Student: How does a nanobody grip a surface that puts an exposed tryptophan, isoleucines and cysteines beside a run of acidic residues? That is the problem at this site on thioredoxin from Laurasiatheria.

The target sequence is: MELLEVDLVKAILSKEEFELALKEAGERLVAVDFSATWCGPCRTIKPLFRSLSLKYEDVVFLEVDADECEELLRDLEIICIPTFQFYKNEEKVGEFCGAVKEKLEAIIAELK

The starting nanobody is: EVQLLESGGGEVQPGGSLRLSCAASGFTVSDHIMSWYRQAPGKQREWVSTIEPSGTTHYAESVKGRFTISRDNAKNTLYLQMSSLRAEDTAVYYCARIVTYYPGGGTPFRRVWGQGTLVTVKP

The predicted pose of the binder on its target:
């Protein structure tokens, strides 16, 4: 039995789903990829984000599309993509913008 | 001054067609990522379609095969051709400009909205 599966990156379709996912994660680190289909750098780093979801079994990985979840991105004031946000206990504990693979790997290893 | 003016909305029977227009001023449509959104009564605003400067198009799953985004650069106008319309397509449709530029590792962006045009598909 695997606690984390190949499709462990959960697609978030609304602000309500986002908030519920943060609540259900509890004390686990939540890593969130805010992206868009028209964003080249977003597409470049997405495979790494997905592979990290398999590596870190105790980390919850979410993806949020800037077009599909416009209200959420507006409420979070996300103005740069890809943006990665990190949460514990429903509180943001880290954030950066950019398809910077080494930074993504380092911050997850640090915060897990 | 950047302005986006939607038109072409109206009442239509199920299975019908409409073409929405978004006349732009203050910028060149083909230089920007342009999108259509819609908002049905009591619901959140929903993404419909996007066209990139390259001409690459994207569609929400709910409209694929029925809606076509396009633009006319000579008229500086964005279009949404809607066909096979259903009651659930009833909404106010908004044109949006996505203002972006590509710094190396990230893409800053924001949306500039039009006023909207109402599409009503009869039950």

Tutor: All structures and binding changes here come from a computer model's assessment of each mutant's interface, not from measurement. Numbering runs sequentially along each chain, without an antibody scheme. At the start, the binder's CDR3 loop lies along target residues I79 to I81, and its framework faces target D67, E68, E70 and E71. Each mutant is built on and compared with the reference, the best design so far.

Student: Binder F109 rests against target W38, I79, C80 and I81, with a backbone hydrogen bond to I79. What does F109R do?

Tutor: It is expected to hurt. No reliable binding arrangement emerges, so its contacts are unknown, but a charge probably suits this nonpolar patch poorly.

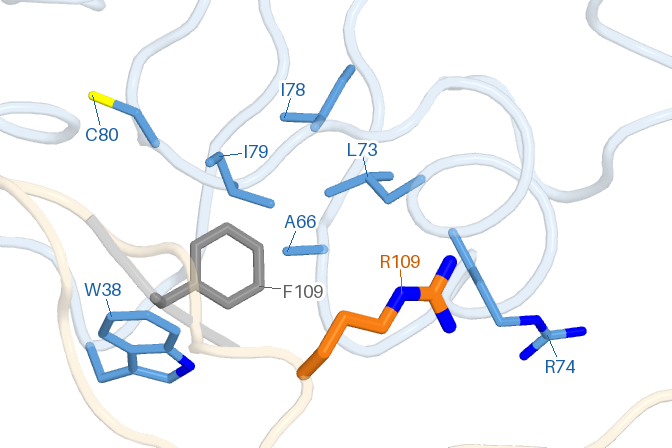
F109R is overlaid on the earlier pose, with the old side chain gray, the new one orange and target residues, including W38 and I79, blue. Each close-up shows one of several predicted models, with close polar atoms joined by dashes; a bond that most other predictions lack is treated as absent in the text.

Student: Binder P108 only grazes target I79 and C80. What about P108M?

Tutor: That is expected to help greatly, and it becomes the reference. Methionine settles against both residues, although binder F109 loses its contact with C80. A longer, flexible side chain probably covers nonpolar surface that proline cannot reach.

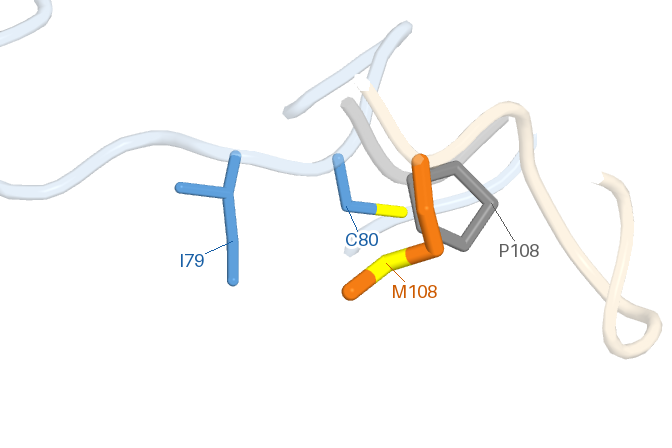
P108M is shown beside target I79 and C80.

Student: Binder T107 shares a backbone hydrogen bond with target I81. Binder R111 bonds to the backbone of target A66, forms a salt bridge with D67 and leans on E70. What if T107F and R111Y come together?

Tutor: The pair is expected to hurt badly. Phenylalanine keeps the backbone bond and touches target W38, C39 and I81, while tyrosine retains only the E70 contact. The lost salt bridge may matter, but this mutant cannot separate the changes.

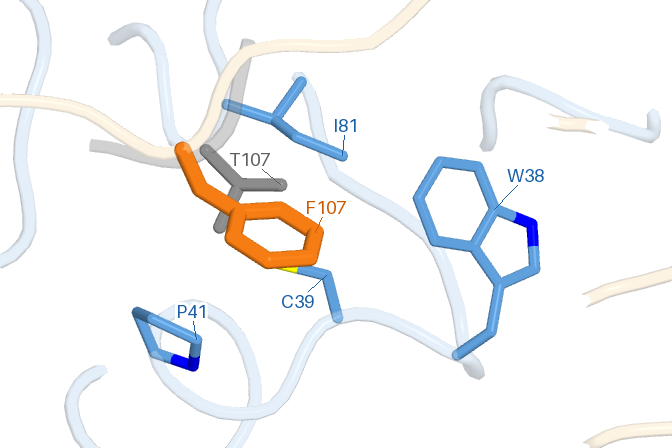
T107F is shown among target W38, C39, P41 and I81.

Student: And R111Y alone, replacing the arginine that holds target A66, D67 and E70?

Tutor: It is expected to hurt, though less than the pair, which suggests that T107F adds its own cost. Tyrosine hydrogen bonds to D67 and touches E70, but supplies neither the charge pairing nor the bond to A66.

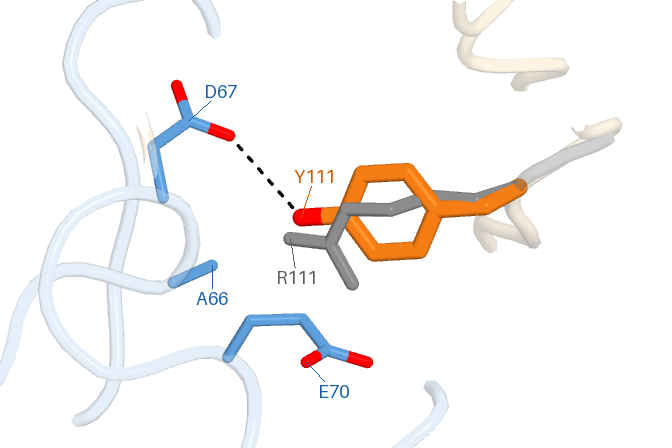
R111Y is shown with target A66, D67 and E70.

Student: Binder F109 now lies against target W38, I79 and I81. How does F109L fare?

Tutor: Leucine is expected to hurt severely, and the model cannot place this binder with confidence. Being nonpolar seems insufficient here, so the ring's size and flat shape probably matter.

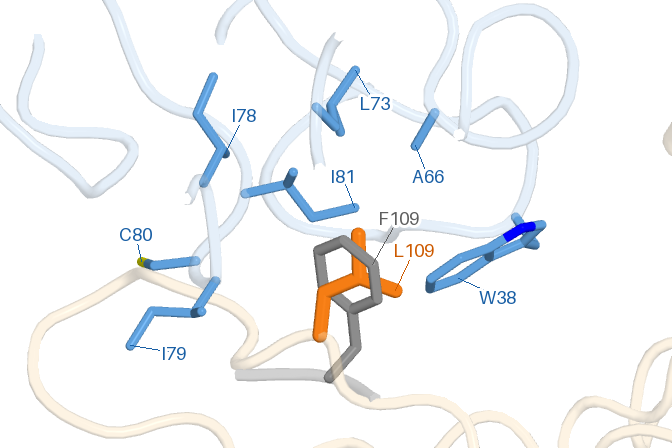
F109L is shown near target W38, I78, I79 and I81.

Student: What about T107V, where the binder's threonine bonds to target I81 through its backbone?

Tutor: Predicted binding is essentially unchanged, so the reference keeps threonine. Valine preserves the bond and touches target P41. Elsewhere, binder H58 meets target T37, and binder T100 leaves target W38. The two side chains are similar in shape, and the hydroxyl appears dispensable.

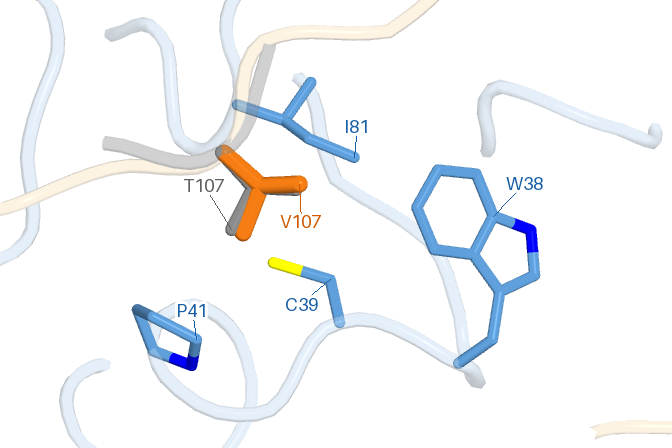
T107V is shown with target W38, C39, P41 and I81.

Student: Binder G105 brushes target G98 and A99, and binder G106 skims target C80, I81, C97 and G98. What do G105D and G106M do together?

Tutor: They are expected to help, and both enter the reference. Aspartate rests on A99 and makes a backbone hydrogen bond with it, while methionine lies against C80 and C97. Side chains probably fill space that the glycines leave empty, though neither change can take the credit alone.

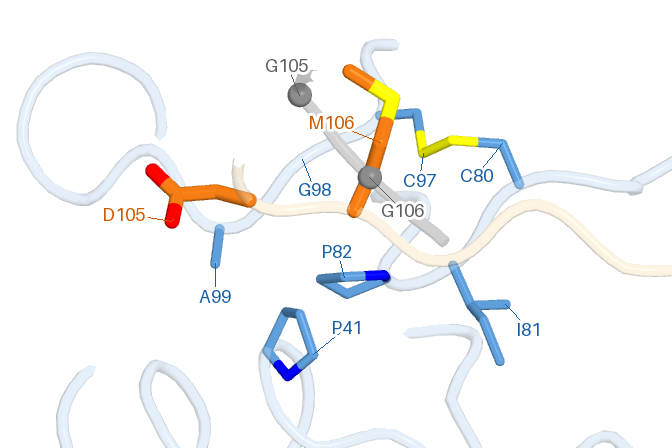
G105D and G106M are shown near target C80, C97, G98 and A99.

Student: Binder T107 still has its backbone bond to target I81. What happens with T107D?

Tutor: This change is expected to hurt a great deal. The bond survives, and aspartate touches target C39 and P41. Since valine is tolerated, the likely trouble is a charge pressed against a largely nonpolar surface.

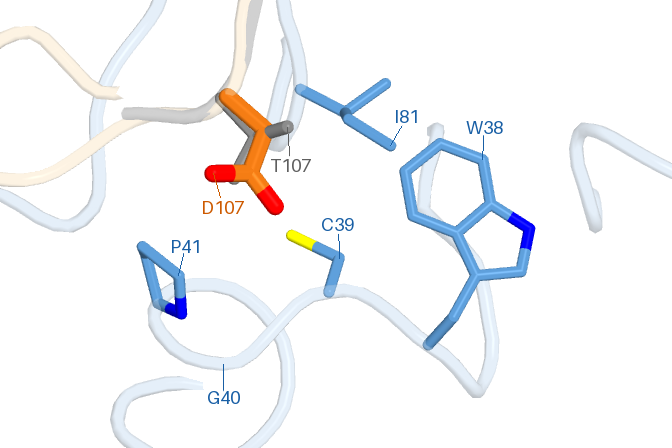
T107D is shown beside target C39, P41 and I81.

Student: How does R111Y do in this reference, where arginine still engages target A66, D67 and E70?

Tutor: Again it is expected to hurt. Tyrosine bonds to D67 and touches E70 as before, but a neutral hydrogen bond seems a poor substitute for arginine's interactions.

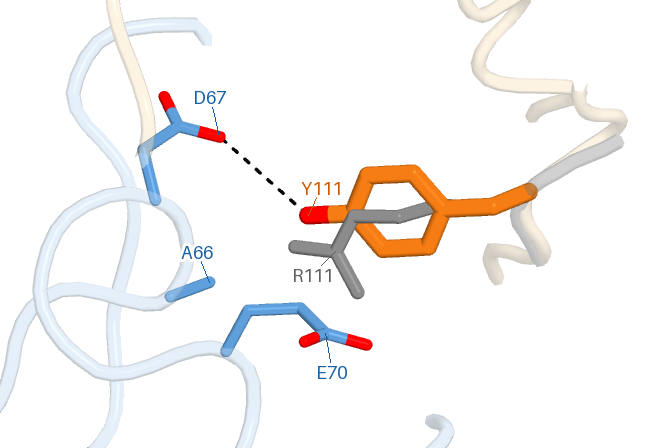
R111Y is shown facing target A66, D67 and E70.

Student: Binder M108 covers target I79 and C80. What about reverting it with M108P?

Tutor: The reversal is expected to hurt sharply. Proline hardly reaches either residue, although binder F109 regains C80. The new side chains at binder positions 105 and 106 apparently cannot stand in for M108.

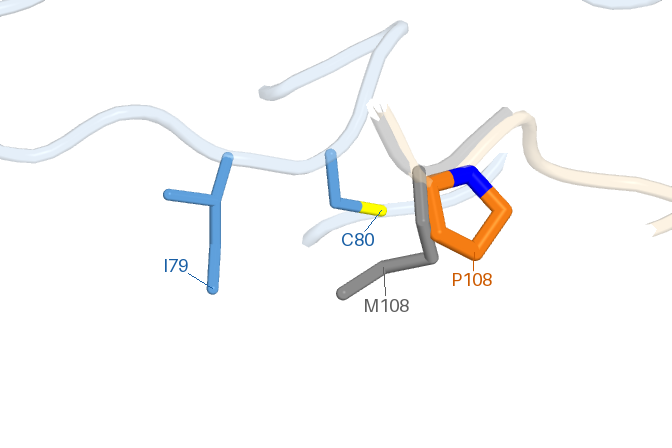
M108P is shown next to target I79 and C80.

Student: Binder T100 touches target W38, and R111 holds target A66, D67 and E70. How about T100L with R111Y?

Tutor: Together they are expected to hurt. Leucine still touches W38, tyrosine bonds to D67 and meets E70, and binder D105 loses its hold on target A99. R111Y alone has a similar cost, so leucine shows no clear effect.

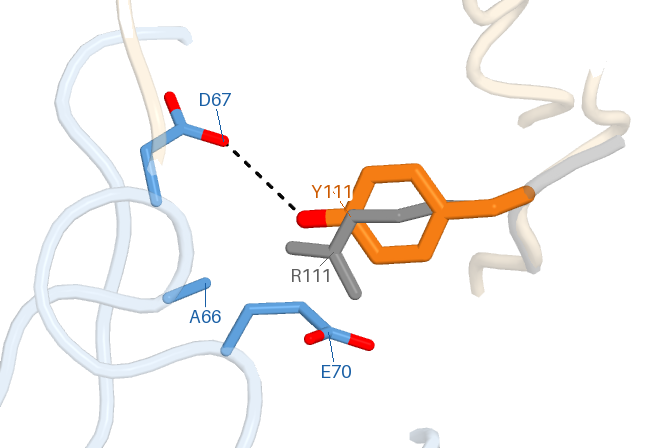
R111Y, from the double mutant, is shown with target A66, D67 and E70.

Student: What does M108R do, where the binder's methionine lies on target I79 and C80?

Tutor: It is expected to hurt greatly, and no dependable complex is predicted. Arginine is long and flexible too, so methionine's advantage probably depends on nonpolar character as well as reach.

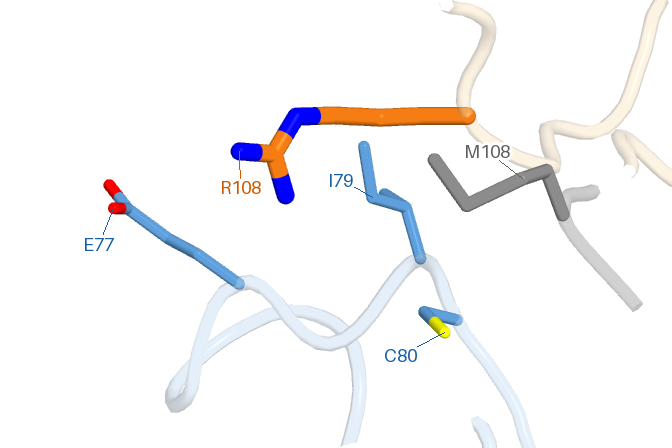
M108R is overlaid on the earlier pose near target E77, I79 and C80.

Student: And R111N, at the binder's contact with target A66, D67 and E70?

Tutor: Asparagine is expected to hurt badly. The binder's placement becomes uncertain, but a short, neutral side chain presumably lacks both the reach and the charge for this acidic patch.

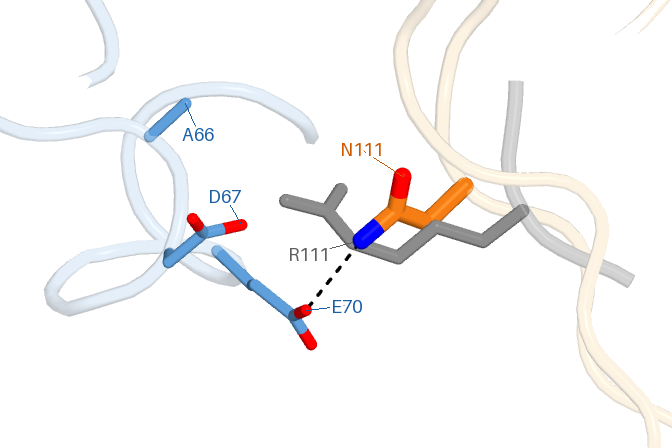
R111N is shown with target A66, D67 and E70.

Student: In the binder's CDR2, T50 only just reaches target W38 and D67. What comes of T50A?

Tutor: It is expected to hurt. Alanine makes no consistent contact with the target, but threonine makes so little that the contacts do not explain the result.

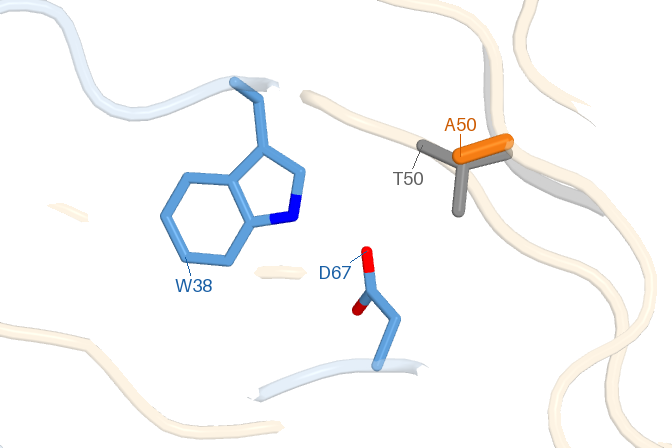
T50A is shown near target W38 and D67.

Student: Binder T100 sits against target W38. What about T100W?

Tutor: That is expected to hurt severely. The new tryptophan finds no stable contact with the target, binder Y102 meets target P41, and binder Y37 loses its hydrogen bond to target D67. The bulky ring may force the loop to rearrange.

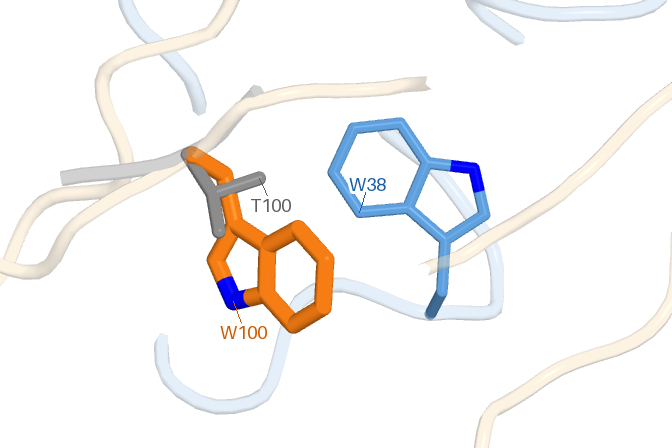
T100W is shown with target W38.

Student: And T100S, at that same contact with target W38?

Tutor: It is expected to make little difference, so threonine stays. Serine also loses the W38 contact and binder Y37's bond to target D67. Those losses alone therefore seem tolerable, which points to bulk as tryptophan's problem.

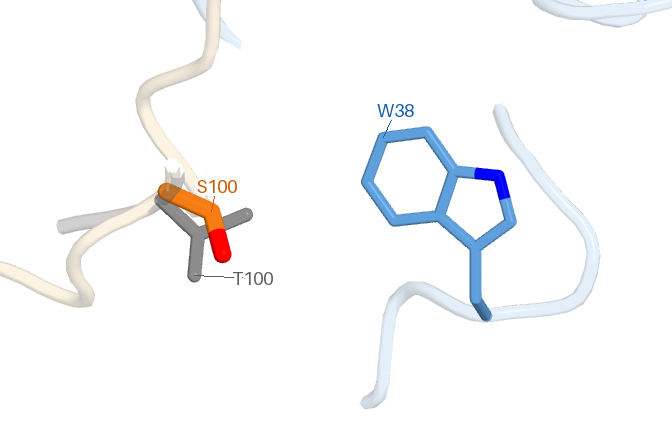
T100S is shown beside target W38.

Student: Binder D105 touches and bonds to target A99, while R111 engages target A66, D67 and E70. What do D105I and R111K do?

Tutor: The combination is expected to hurt. Isoleucine keeps the backbone bond and contacts target G98 and V100, but lysine scarcely reaches arginine's three partners. Positive charge alone may be insufficient, though neither change is tested separately.

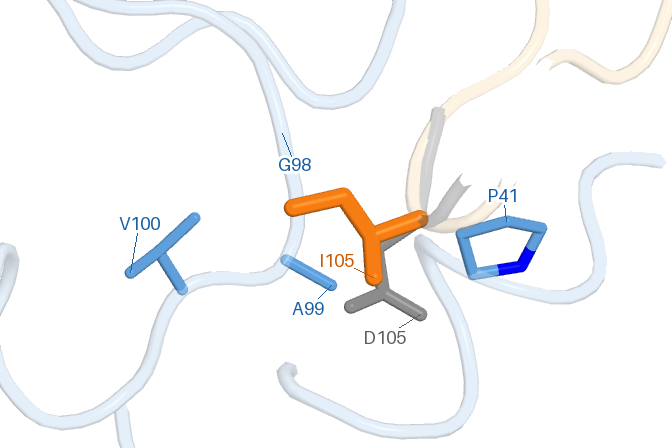
D105I is shown among target P41, G98, A99 and V100.

Student: Binder P103, in CDR3, has no lasting contact with the target. What does P103L do?

Tutor: It is expected to help, and it joins the reference. Leucine makes no lasting contact either. Binder W113 picks up contact with target E70, while binder Y37 loses its bond to target D67. These shifts do not clearly explain the gain, though removing proline may relax the loop.

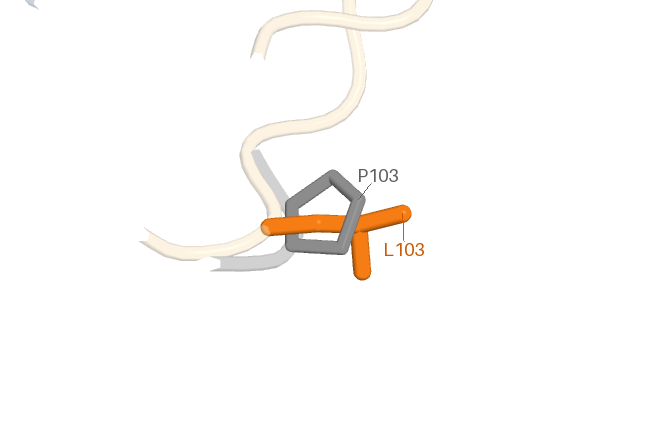
P103L is shown with no target residue close enough to draw.

Student: Which design comes out best overall?

Tutor: The one carrying P103L, G105D, G106M and P108M. Its interface is modelled with confidence, and it is predicted to bind far better than the start.

Its sequence is: EVQLLESGGGEVQPGGSLRLSCAASGFTVSDHIMSWYRQAPGKQREWVSTIEPSGTTHYAESVKGRFTISRDNAKNTLYLQMSSLRAEDTAVYYCARIVTYYLGDMTMFRRVWGQGTLVTVKP

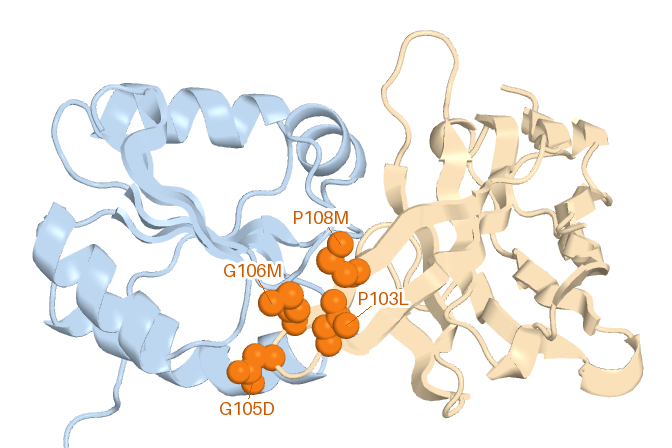
The final complex shows the target in pale blue and the binder in pale orange, with side chains that differ from the start as orange spheres.

Student: So what does this target want from a binder?

Tutor: The predictions favor a CDR3 that pairs its backbone with target I79, I81 and A99 and covers the nearby nonpolar surface. That means phenylalanine at binder position 109, against target W38 and the isoleucines, and methionine at 108, over target I79 and C80. Binder D105 and M106 are favored as a pair, and L103 seems to help indirectly. At the acidic patch, the preferred residue is arginine at binder position 111, linking target A66, D67 and E70, with framework contacts alongside.

Small, neutral side chains suit the supporting binder positions: threonine or valine at 107, threonine or serine at 100, and threonine over alanine at 50. The predictions argue against arginine at 108 or 109, proline at 108, leucine at 109, aspartate and probably phenylalanine at 107, tryptophan at 100, and tyrosine or asparagine at 111.